The target is an archaeal MobA-like NTP transferase domain-containing protein, possibly just one domain of it. The site considered here spans a helix, a neighboring strand and the loops beside them. The binder is a 124-residue nanobody.

Target sequence: MSHNVPAVILAAGSSERLGQPKALVNFNGETLIKMAVRQLKDSGCETIVIVTNSDLSFDILSESKGATVVINPAPENGRTGSIHCGLMSLGTENGKMPKRVLIVPVDRCGWTVETVLQLLEQYSSCSPKPAGHPLLLCGKDIEAVMASLPDIPLRDIVGFSTIDAPGIFLNIDTPEDLERLL

Starting nanobody: QVQLVESGGGSVQAGGSLRLSCAASGSTISDMLMAWFRQAPGKGREGVAVIFRSSLYADAVKGRFTISQDNAKNTLYLQMNSLKPEDTAMYYCAASSNFIIIDFDNLDKSMDYWGQGTQVTVSS

Modelled complex:
């Protein structure tokens, strides 16, 4: 049941309240980035790109050797800019954009393997409810994102439909947020 | 334009140590992703270690090899301890000045510049 849909993990964010990069926060003996990569592979995603900054790139690479690390030199320009970097990396390999891609913010980790499996049955841009992420980005919406400025929020570019799928809404920003994964 | 010259190779008995050096010219090594590769006879070239601010190692050498750099001398090093016959290979220094994409299993595709290599032979 592999759909060969690539995933772009957004991993450049930090949290003042956590005092460290969100991707490297430990939960149950593994980092959030390692958990995300593992779950995406368990969901049948074979192509995984992690977008981060230069300072974090090697620490992230060591936690995720099965994935490709892409450096956004200007992550302060916005999350859509990081998505640009990931999509360009995928397009460089084939000379064209993928037709479907998962967008996976590392701090949005309330989803499960089943969440992704249900997203992968869809062929239009959508989000899972209640988890909210990952986002499935499809077709002309990928081109619209690439044409947008890096500081324009993705949801202002793309009208995501919703599907009901397992998971919880969770945004990791404090140590208490990690307890909700249990 | 960027030139990389390896040295320090040689023959050593198993369990021994060697330190490889890579003198760089034409650019500053602290601005580049720097790596060591090796190629055993009849095999493909494989990544051994890579450094840009922090370092990463192939599983086969982790804990035995240390990559480092001396920015004042513009020189990359590979300290090789507890050498095994399996470490016998031609060792290459490599650099990338435009690294945006890092895939350790395909690190060679990111390299812009290569040295000529230095032979390491580990006898049992």
């Amino acid at each position: 049941m592999s759909h060969n849909v690539p995933a772009v993990i957004l991993a450049a964010g930090s949290s003042e309240r956590l005092g460290q990069p969100k991707a490297l926060v430990n939960f149950n003996g593994e980092t959030l980035i390692k958990m995300a990569v593992r779950q995406l592979k368990d969901s049948g995603c074979e192509t995984i790109v992690i977008v981060t900054n230069s300072d974090l790139s090697f620490d992230i690479l060591s936690e995720s050797k099965g994935a490709t690390v892409v450096i956004n030199p200007a992550p302060e320009n916005g999350r859509t800019g990081s998505i640009h970097c990931g999509l360009m990396s995928l397009g460089t390999e084939n000379g064209k954009m993928p037709k479907r891609v998962l967008i996976v913010p590392v701090d949005r980790c309330g989803w499960t393997v089943e969440t992704v499996l249900q997203l992968l049955e869809q062929y239009s841009s959508c989000s899972p409810k209640p988890a909210g992420h990952p986002l499935l980005l499809c077709g002309k919406d990928i081109e619209a994102v690439m044409a947008s400025l890096p500081d324009i929020p993705l949801r202002d570019i793309v009208g995501f439909s919703t599907i009901d799928a397992p998971g919880i809404f969770l945004n990791i920003d404090t140590p208490e947020d990690l307890e909700r994964l249990l | 334009q960027v030139q990389l010259v390896e040295s320090g190779g040689g023959s050593v008995q198993a369990g021994g140590s060697l330190r490889l050096s890579c003198a760089a010219s034409g650019s500053t090594i602290s601005d580049m992703l720097m790596a060591w590769f090796r190629q055993a006879p009849g095999k493909g070239r494989e990544g051994v270690a890579v450094i840009f601010r922090s370092s990463l190692y192939a599983d086969a050498v982790k804990g035995r090899f240390t990559i480092s750099q001396d920015n004042a001398k513009n020189t990359l090093y590979l300290q090789m301890n507890s050498l095994k016959p399996e470490d016998t290979a031609m060792y290459y220094c490599a650099a990338s000045s435009n690294f945006i994409i890092i895939d350790f299993d395909n690190l060679d595709k990111s390299m812009d510049y290569w040295g000529q290599g230095t032979q390491v032979t580990v006898s049992s």

Every structure and binding effect here is computed, not measured. Numbering runs sequentially along each chain, with no antibody scheme. Mutations are always in the nanobody, and each variant is built on and compared with the best design so far, called the reference.

Q: The starting nanobody has no reliable pose, so its contacts are unknown. What's the predicted binding outcome of Asp59Asn + Ile102Phe, in CDR2 and CDR3?

A: No meaningful shift. Removing a charge and adding a ring leaves the pose unresolved, and the starting design remains the reference.

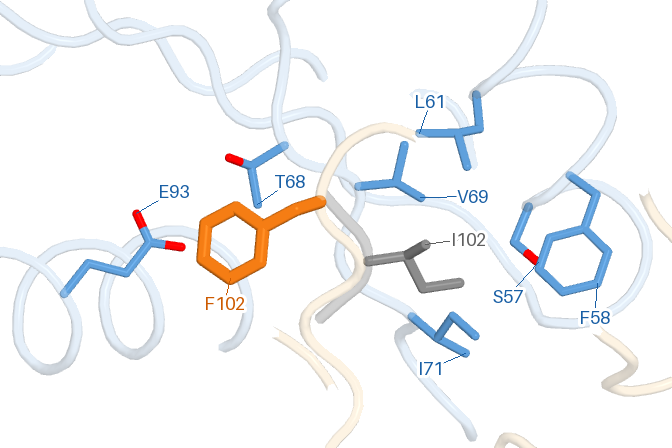
Ile102Phe with target Phe58, Leu61, Val69 and Ile71, showing the old side chain in gray, the new one in orange and target residues in blue. Each close-up shows one of several predicted models, with close polar atoms joined by dashes; some don't hold up in repeat predictions, and the text doesn't count them.

Q: CDR2's Val50 and Asp59 likewise have no known contacts. Verdict on Val50Ile + Asp59Gln?

A: Detrimental, by prediction. Both side chains grow and a charge disappears, but with no dependable pose there are no contacts to explain the drop.

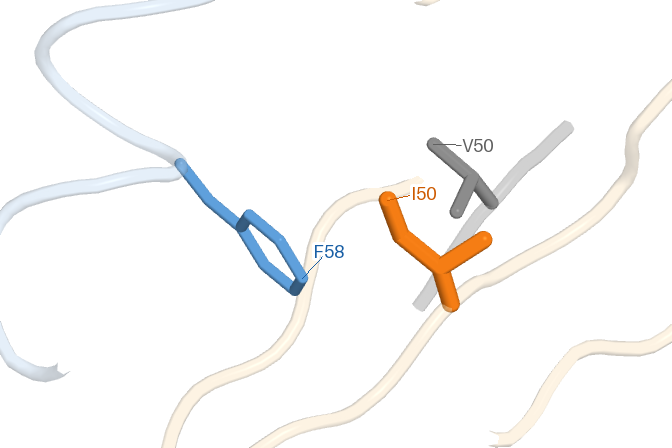
Val50Ile with target Phe58.

Q: Leu56, also in CDR2, has no established partner either. Does Leu56Val bring about stronger predicted binding than the reference?

A: Yes, and a credible pose emerges. Val56 nestles against Phe58, Leu61 and Ser62 on the target helix. The shorter, branched side chain probably lets the loop sit close to this largely hydrophobic patch. This variant becomes the reference.

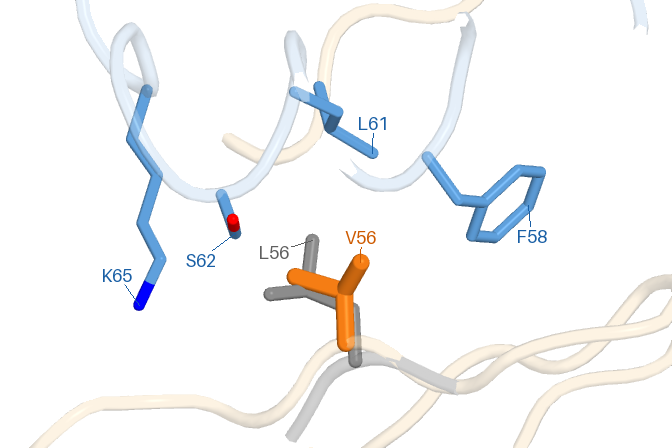
Leu56Val with target Phe58, Leu61, Ser62 and Lys65.

Q: Leu33 in CDR1 and Phe52 in CDR2 both rest on target Phe58, while CDR2's Ala58 grazes target Lys65. Would Leu33Ala + Phe52Leu + Ala58Gly disrupt binding?

A: Yes, severely, in the model, and the pose is lost. Trimming two side chains around target Phe58 may leave it poorly covered, and glycine may loosen CDR2, but the three effects cannot be separated.

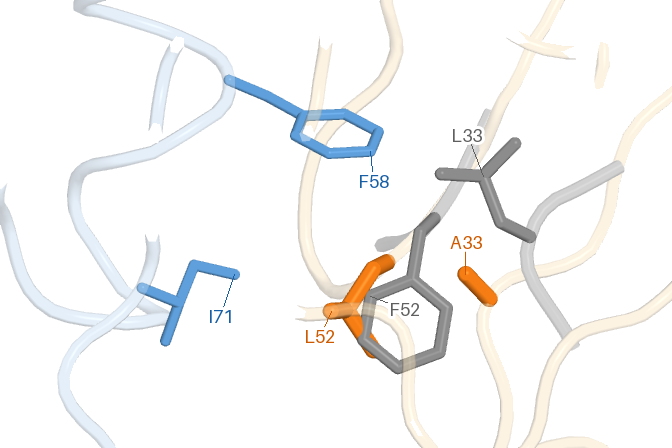
Phe52Leu and Leu33Ala with target Phe58 and Ile71.

Q: Ile51 in CDR2 brushes target Phe58, and Phe104 in CDR3 leans on target Leu61. Please excuse the basic question, but what does Ile51Val + Phe104Tyr do to predicted affinity?

A: Reduces it sharply, leaving no reliable pose. Tyrosine's hydroxyl may be unwelcome beside a leucine, or the smaller valine may weaken the support beneath CDR2.

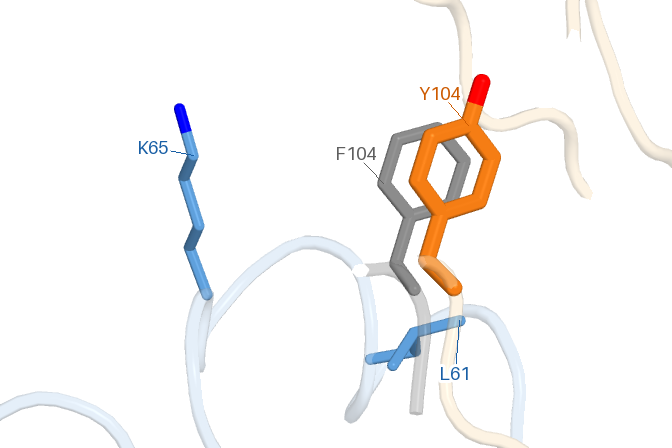
Phe104Tyr with target Leu61 and Lys65.

Q: In CDR3, Ile100 makes a backbone-to-backbone hydrogen bond with target Ile71, and Phe104 still lies on target Leu61. What's the predicted outcome of Ile100Phe + Phe104Trp?

A: An improvement. Phe100 keeps the hydrogen bond and adds packing on target Ile71 and Pro73, although the nanobody's Phe99 loses its own contact with Ile71. Trp104 spans target Leu61 and Lys65. Both larger side chains plausibly bury more nonpolar surface, and the pair is carried forward.

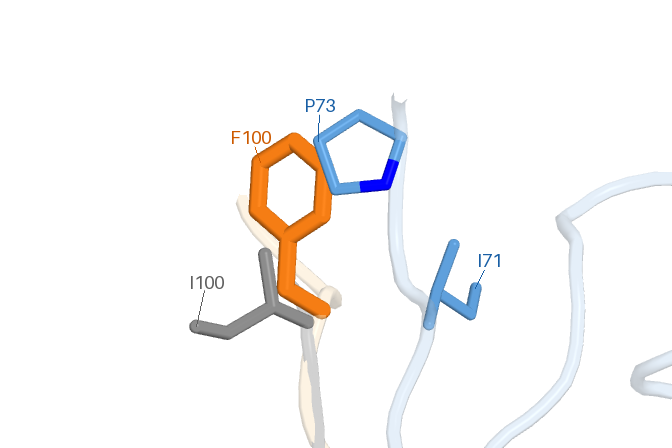
Ile100Phe with target Ile71 and Pro73.

Q: Leu33 and Phe52 sit against target Phe58, and CDR3's Asp103 only skims target Thr68. Verdict on Leu33Ile + Phe52Gly + Asp103Asn?

A: Beneficial, by prediction, so all three join the reference. Ile33 maintains the packing on target Phe58, Gly52 hardly reaches it, and Asn103 hydrogen-bonds to target Thr68. Elsewhere, the nanobody's Ser54 gains a hydrogen bond to target Asp59, while its Ile101 leaves target Ser89.

A neutral amide may suit the threonine better than a carboxylate does, though no mutation is isolated. Position 52 evidently can do without a ring, so losing that ring is unlikely to explain the earlier Phe52Leu variant alone.

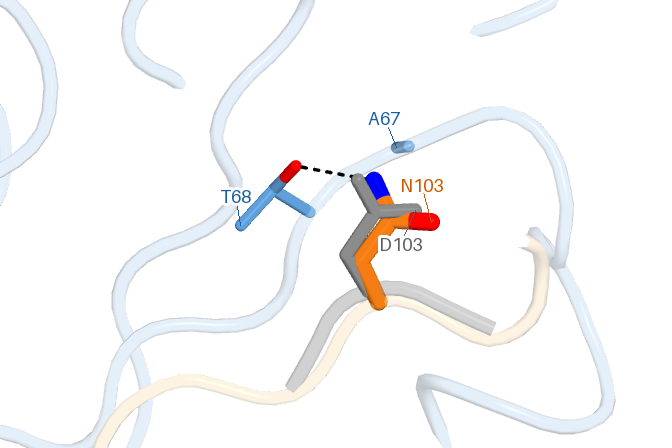
Asp103Asn with target Ala67 and Thr68.

Q: In CDR2, Arg53 lies against target Asp55 and forms a salt bridge with it, while Ser54 hydrogen-bonds to target Asp59. Does Arg53Phe + Ser54Gly bring about stronger predicted binding?

A: Yes, despite giving up both polar interactions. Phe53 packs against target Ser54, Phe58 and Ile71, linking the helix to the strand. Gly54 makes only glancing contact with target Phe58, and Asn103 now also presses on target Thr68. Burying a ring probably pays more than solvent-exposed polar pairs do, and glycine may help the loop turn. Both mutations are kept.

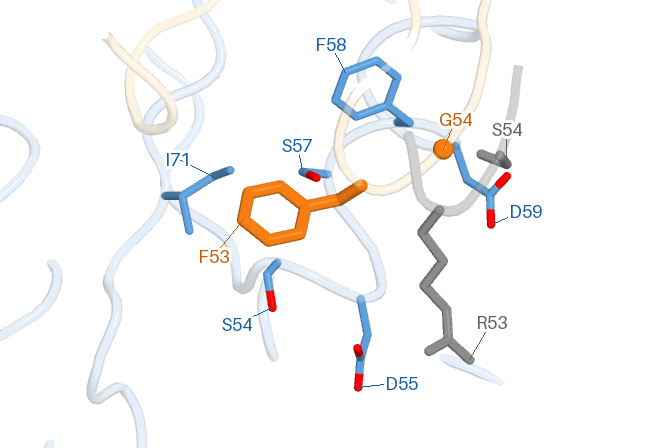
Arg53Phe and Ser54Gly with target Ser54, Asp55, Phe58, Asp59 and Ile71.

Q: Gly54 just reaches target Phe58, and Tyr57, also in CDR2, hydrogen-bonds through its backbone to target Lys65. Would Gly54His + Tyr57Gly disrupt binding?

A: Yes, the model predicts major disruption and finds no dependable pose. Histidine may crowd the turn, or glycine at 57 may make the hydrogen-bonding backbone too flexible.

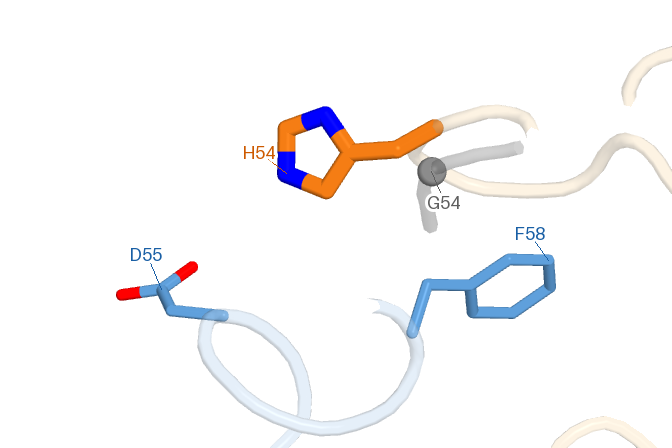
Gly54His with target Asp55 and Phe58.

Q: Ile51 grazes target Phe58, Val56 fits against target Phe58, Leu61 and Ser62, and Trp104 now rests on target Lys65. What does Ile51Val + Val56Ile + Trp104Ile do to predicted affinity?

A: Reduces it greatly. Val51 and Ile56 keep the same partners, but Ile104 contacts target Leu61 instead. The nanobody's Tyr57 loses its hydrogen bond to target Lys65, and its Asp59 loses a salt bridge to the same lysine. Its Asp105 picks up contact with that lysine and a hydrogen bond to the backbone of target Gly66, apparently without compensating.

Tryptophan may hold the lysine in place for its CDR2 partners. However, Ile51Val has now appeared in two sharply weaker variants and could contribute too.

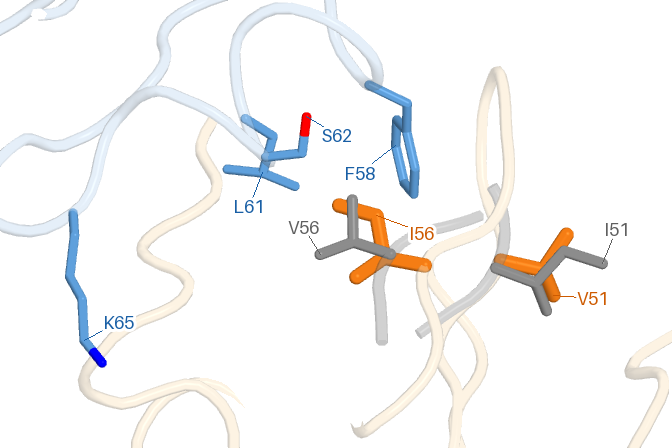
Val56Ile and Ile51Val with target Phe58, Leu61, Ser62 and Lys65.

Q: Lys109 and Ser110 in CDR3 have no lasting contact with the target. What's the predicted binding outcome of Lys109Arg + Ser110Asp?

A: No meaningful shift. The new residues also stay clear of the target, which probably explains why the added charge matters little. The reference stands.

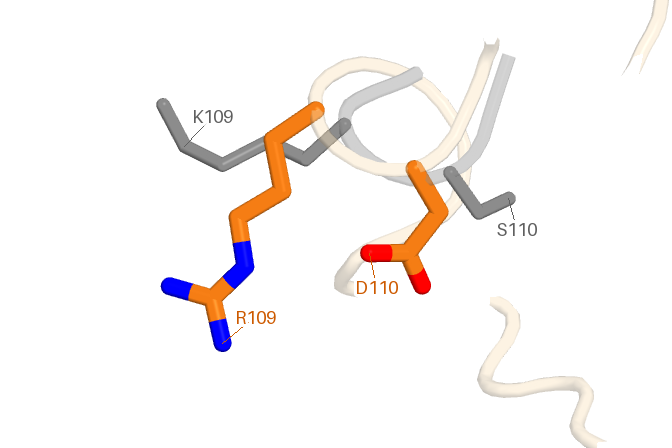
Lys109Arg and Ser110Asp, with no target residue near enough to draw.

Q: Gly54 brushes target Phe58, and CDR3's Asp105 lightly touches target Lys65 and Gly66. Verdict on Gly54Glu + Asp105Glu?

A: Strongly detrimental in the prediction, with no reliable pose. Glutamate at 54 would bring bulk and negative charge near target Asp55 and Asp59, a plausible cause, though the longer acid at 105 may share the blame.

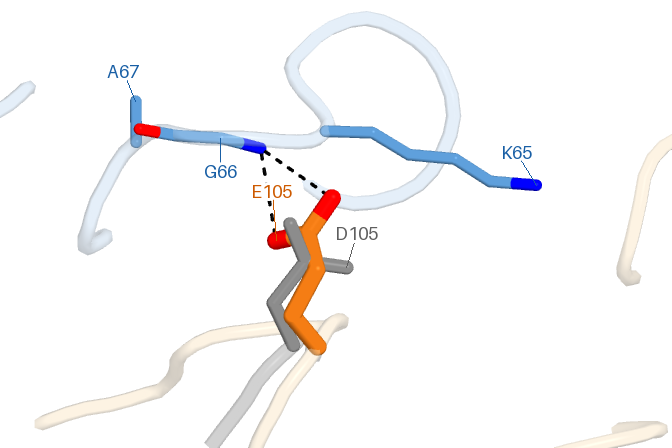
Asp105Glu with target Lys65, Gly66 and Ala67.

Q: Gly52 hardly touches target Phe58. Does Gly52Arg bring about stronger predicted binding than the reference?

A: No, it roughly matches the reference and is not kept. Arg52 does pack on target Phe58, but the cost of confining a long, charged side chain may cancel the gain. An extra contact need not make a better design.

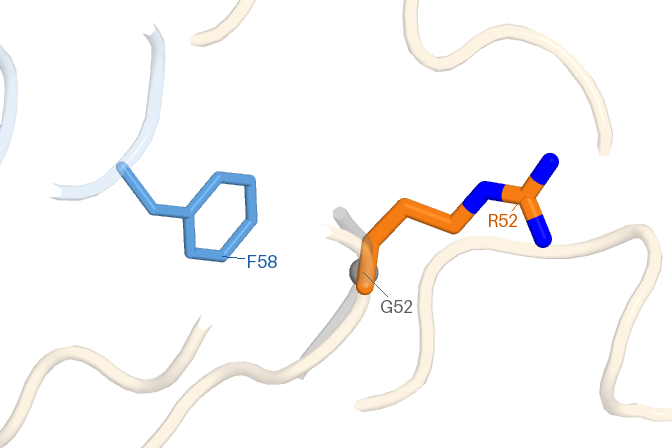
Gly52Arg with target Phe58.

Q: Tyr57's backbone bonds to target Lys65, and Ile101 in CDR3 lies against target Val70. Would Tyr57Leu + Ile101Thr disrupt binding?

A: No, predicted binding looks undisturbed. Leu57 preserves the backbone hydrogen bond, which needs no aromatic ring. Thr101 only skims target Thr68, Val69 and Val70, suggesting that close packing here is dispensable. With no gain, the reference stays.

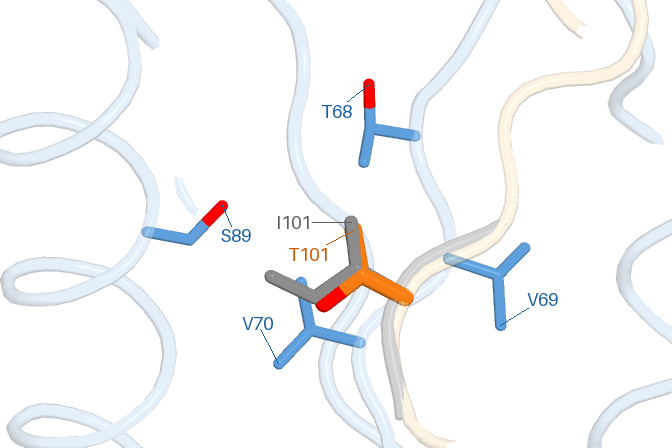
Ile101Thr with target Thr68, Val69, Val70 and Ser89.

Q: Thr28 in CDR1 and Asn106 in CDR3 have no steady target partners, while Ser55 in CDR2 grazes target Phe58. What does Thr28Pro + Ser55Thr + Asn106Arg do to predicted affinity?

A: Leaves it essentially alone. Thr55 makes the same faint contact, and the other two remain off the interface. These positions seem too peripheral for the changes to matter, and none is adopted.

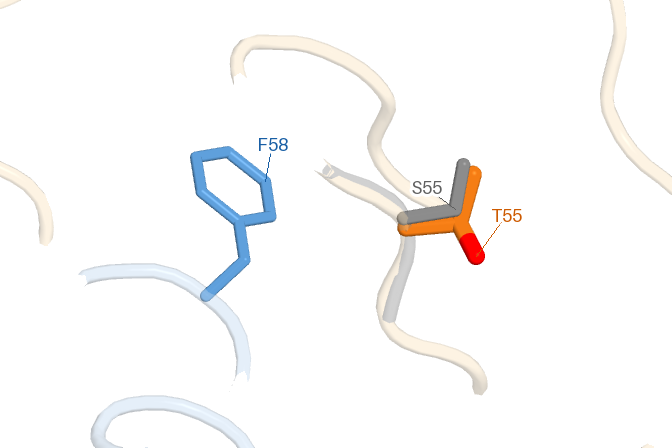
Ser55Thr with target Phe58.

Q: Gly54 and Ser55 both brush target Phe58, and Asp105 skims target Lys65 and Gly66. What's the predicted binding outcome of Gly54Asp + Ser55Ala + Asp105Glu?

A: A large reduction. Asp54 lands close to the like-charged target Asp59, Ala55 loses touch with the target, and Glu105 packs on target Lys65. Repulsion at 54 is a likely cause and would fit the glutamate result. Both acidic variants also carry Asp105Glu, however, so its part is unresolved.

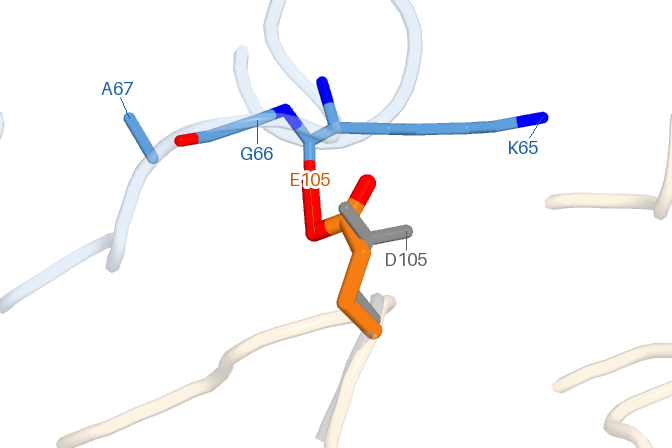
Asp105Glu with target Lys65, Gly66 and Ala67.

The best design overall is the reference established by Arg53Phe + Ser54Gly. Relative to the start, it carries Leu33Ile + Phe52Gly + Arg53Phe + Ser54Gly + Leu56Val + Ile100Phe + Asp103Asn + Phe104Trp. It is predicted to bind far better, with a confidently modelled interface.

Final nanobody: QVQLVESGGGSVQAGGSLRLSCAASGSTISDMIMAWFRQAPGKGREGVAVIGFGSVYADAVKGRFTISQDNAKNTLYLQMNSLKPEDTAMYYCAASSNFFIINWDNLDKSMDYWGQGTQVTVSS

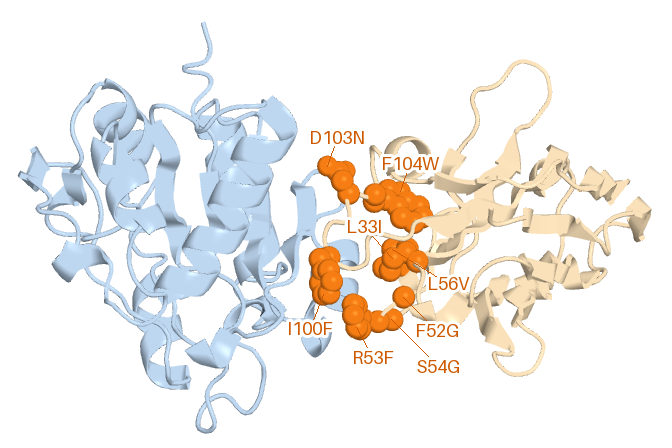
The whole final complex, with the target in pale blue, the nanobody in pale orange and side chains that differ from the start as orange spheres.

So what does this target want? The predictions favor a hydrophobic cradle around target Phe58, supplied by the nanobody's Ile33, Val50, Phe53, Val56 and Ile102. Compact valine at 56 is the only gain traced to a single mutation, while the ring at 53 also reaches target Ile71.

Along the target strand, they favor backbone pairing by CDR3, with Phe100 bonded to target Ile71 and Ile102 to target Val69. An aromatic side chain at 100 adds packing, and a neutral amide at 103 meets target Thr68. Target Lys65 is held by the broad ring of Trp104, the backbone of residue 57 and a salt bridge from the nanobody's Asp59, although framework Lys62 puts a like charge nearby.

The predictions favor keeping position 54 small and uncharged. They also argue against shrinking 33, 51 or 104, putting tyrosine at 104 or glycine at 57, and lengthening Asp105, though each of these was tested only alongside other mutations. Positions 28, 52, 101, 106, 109 and 110 appear more forgiving.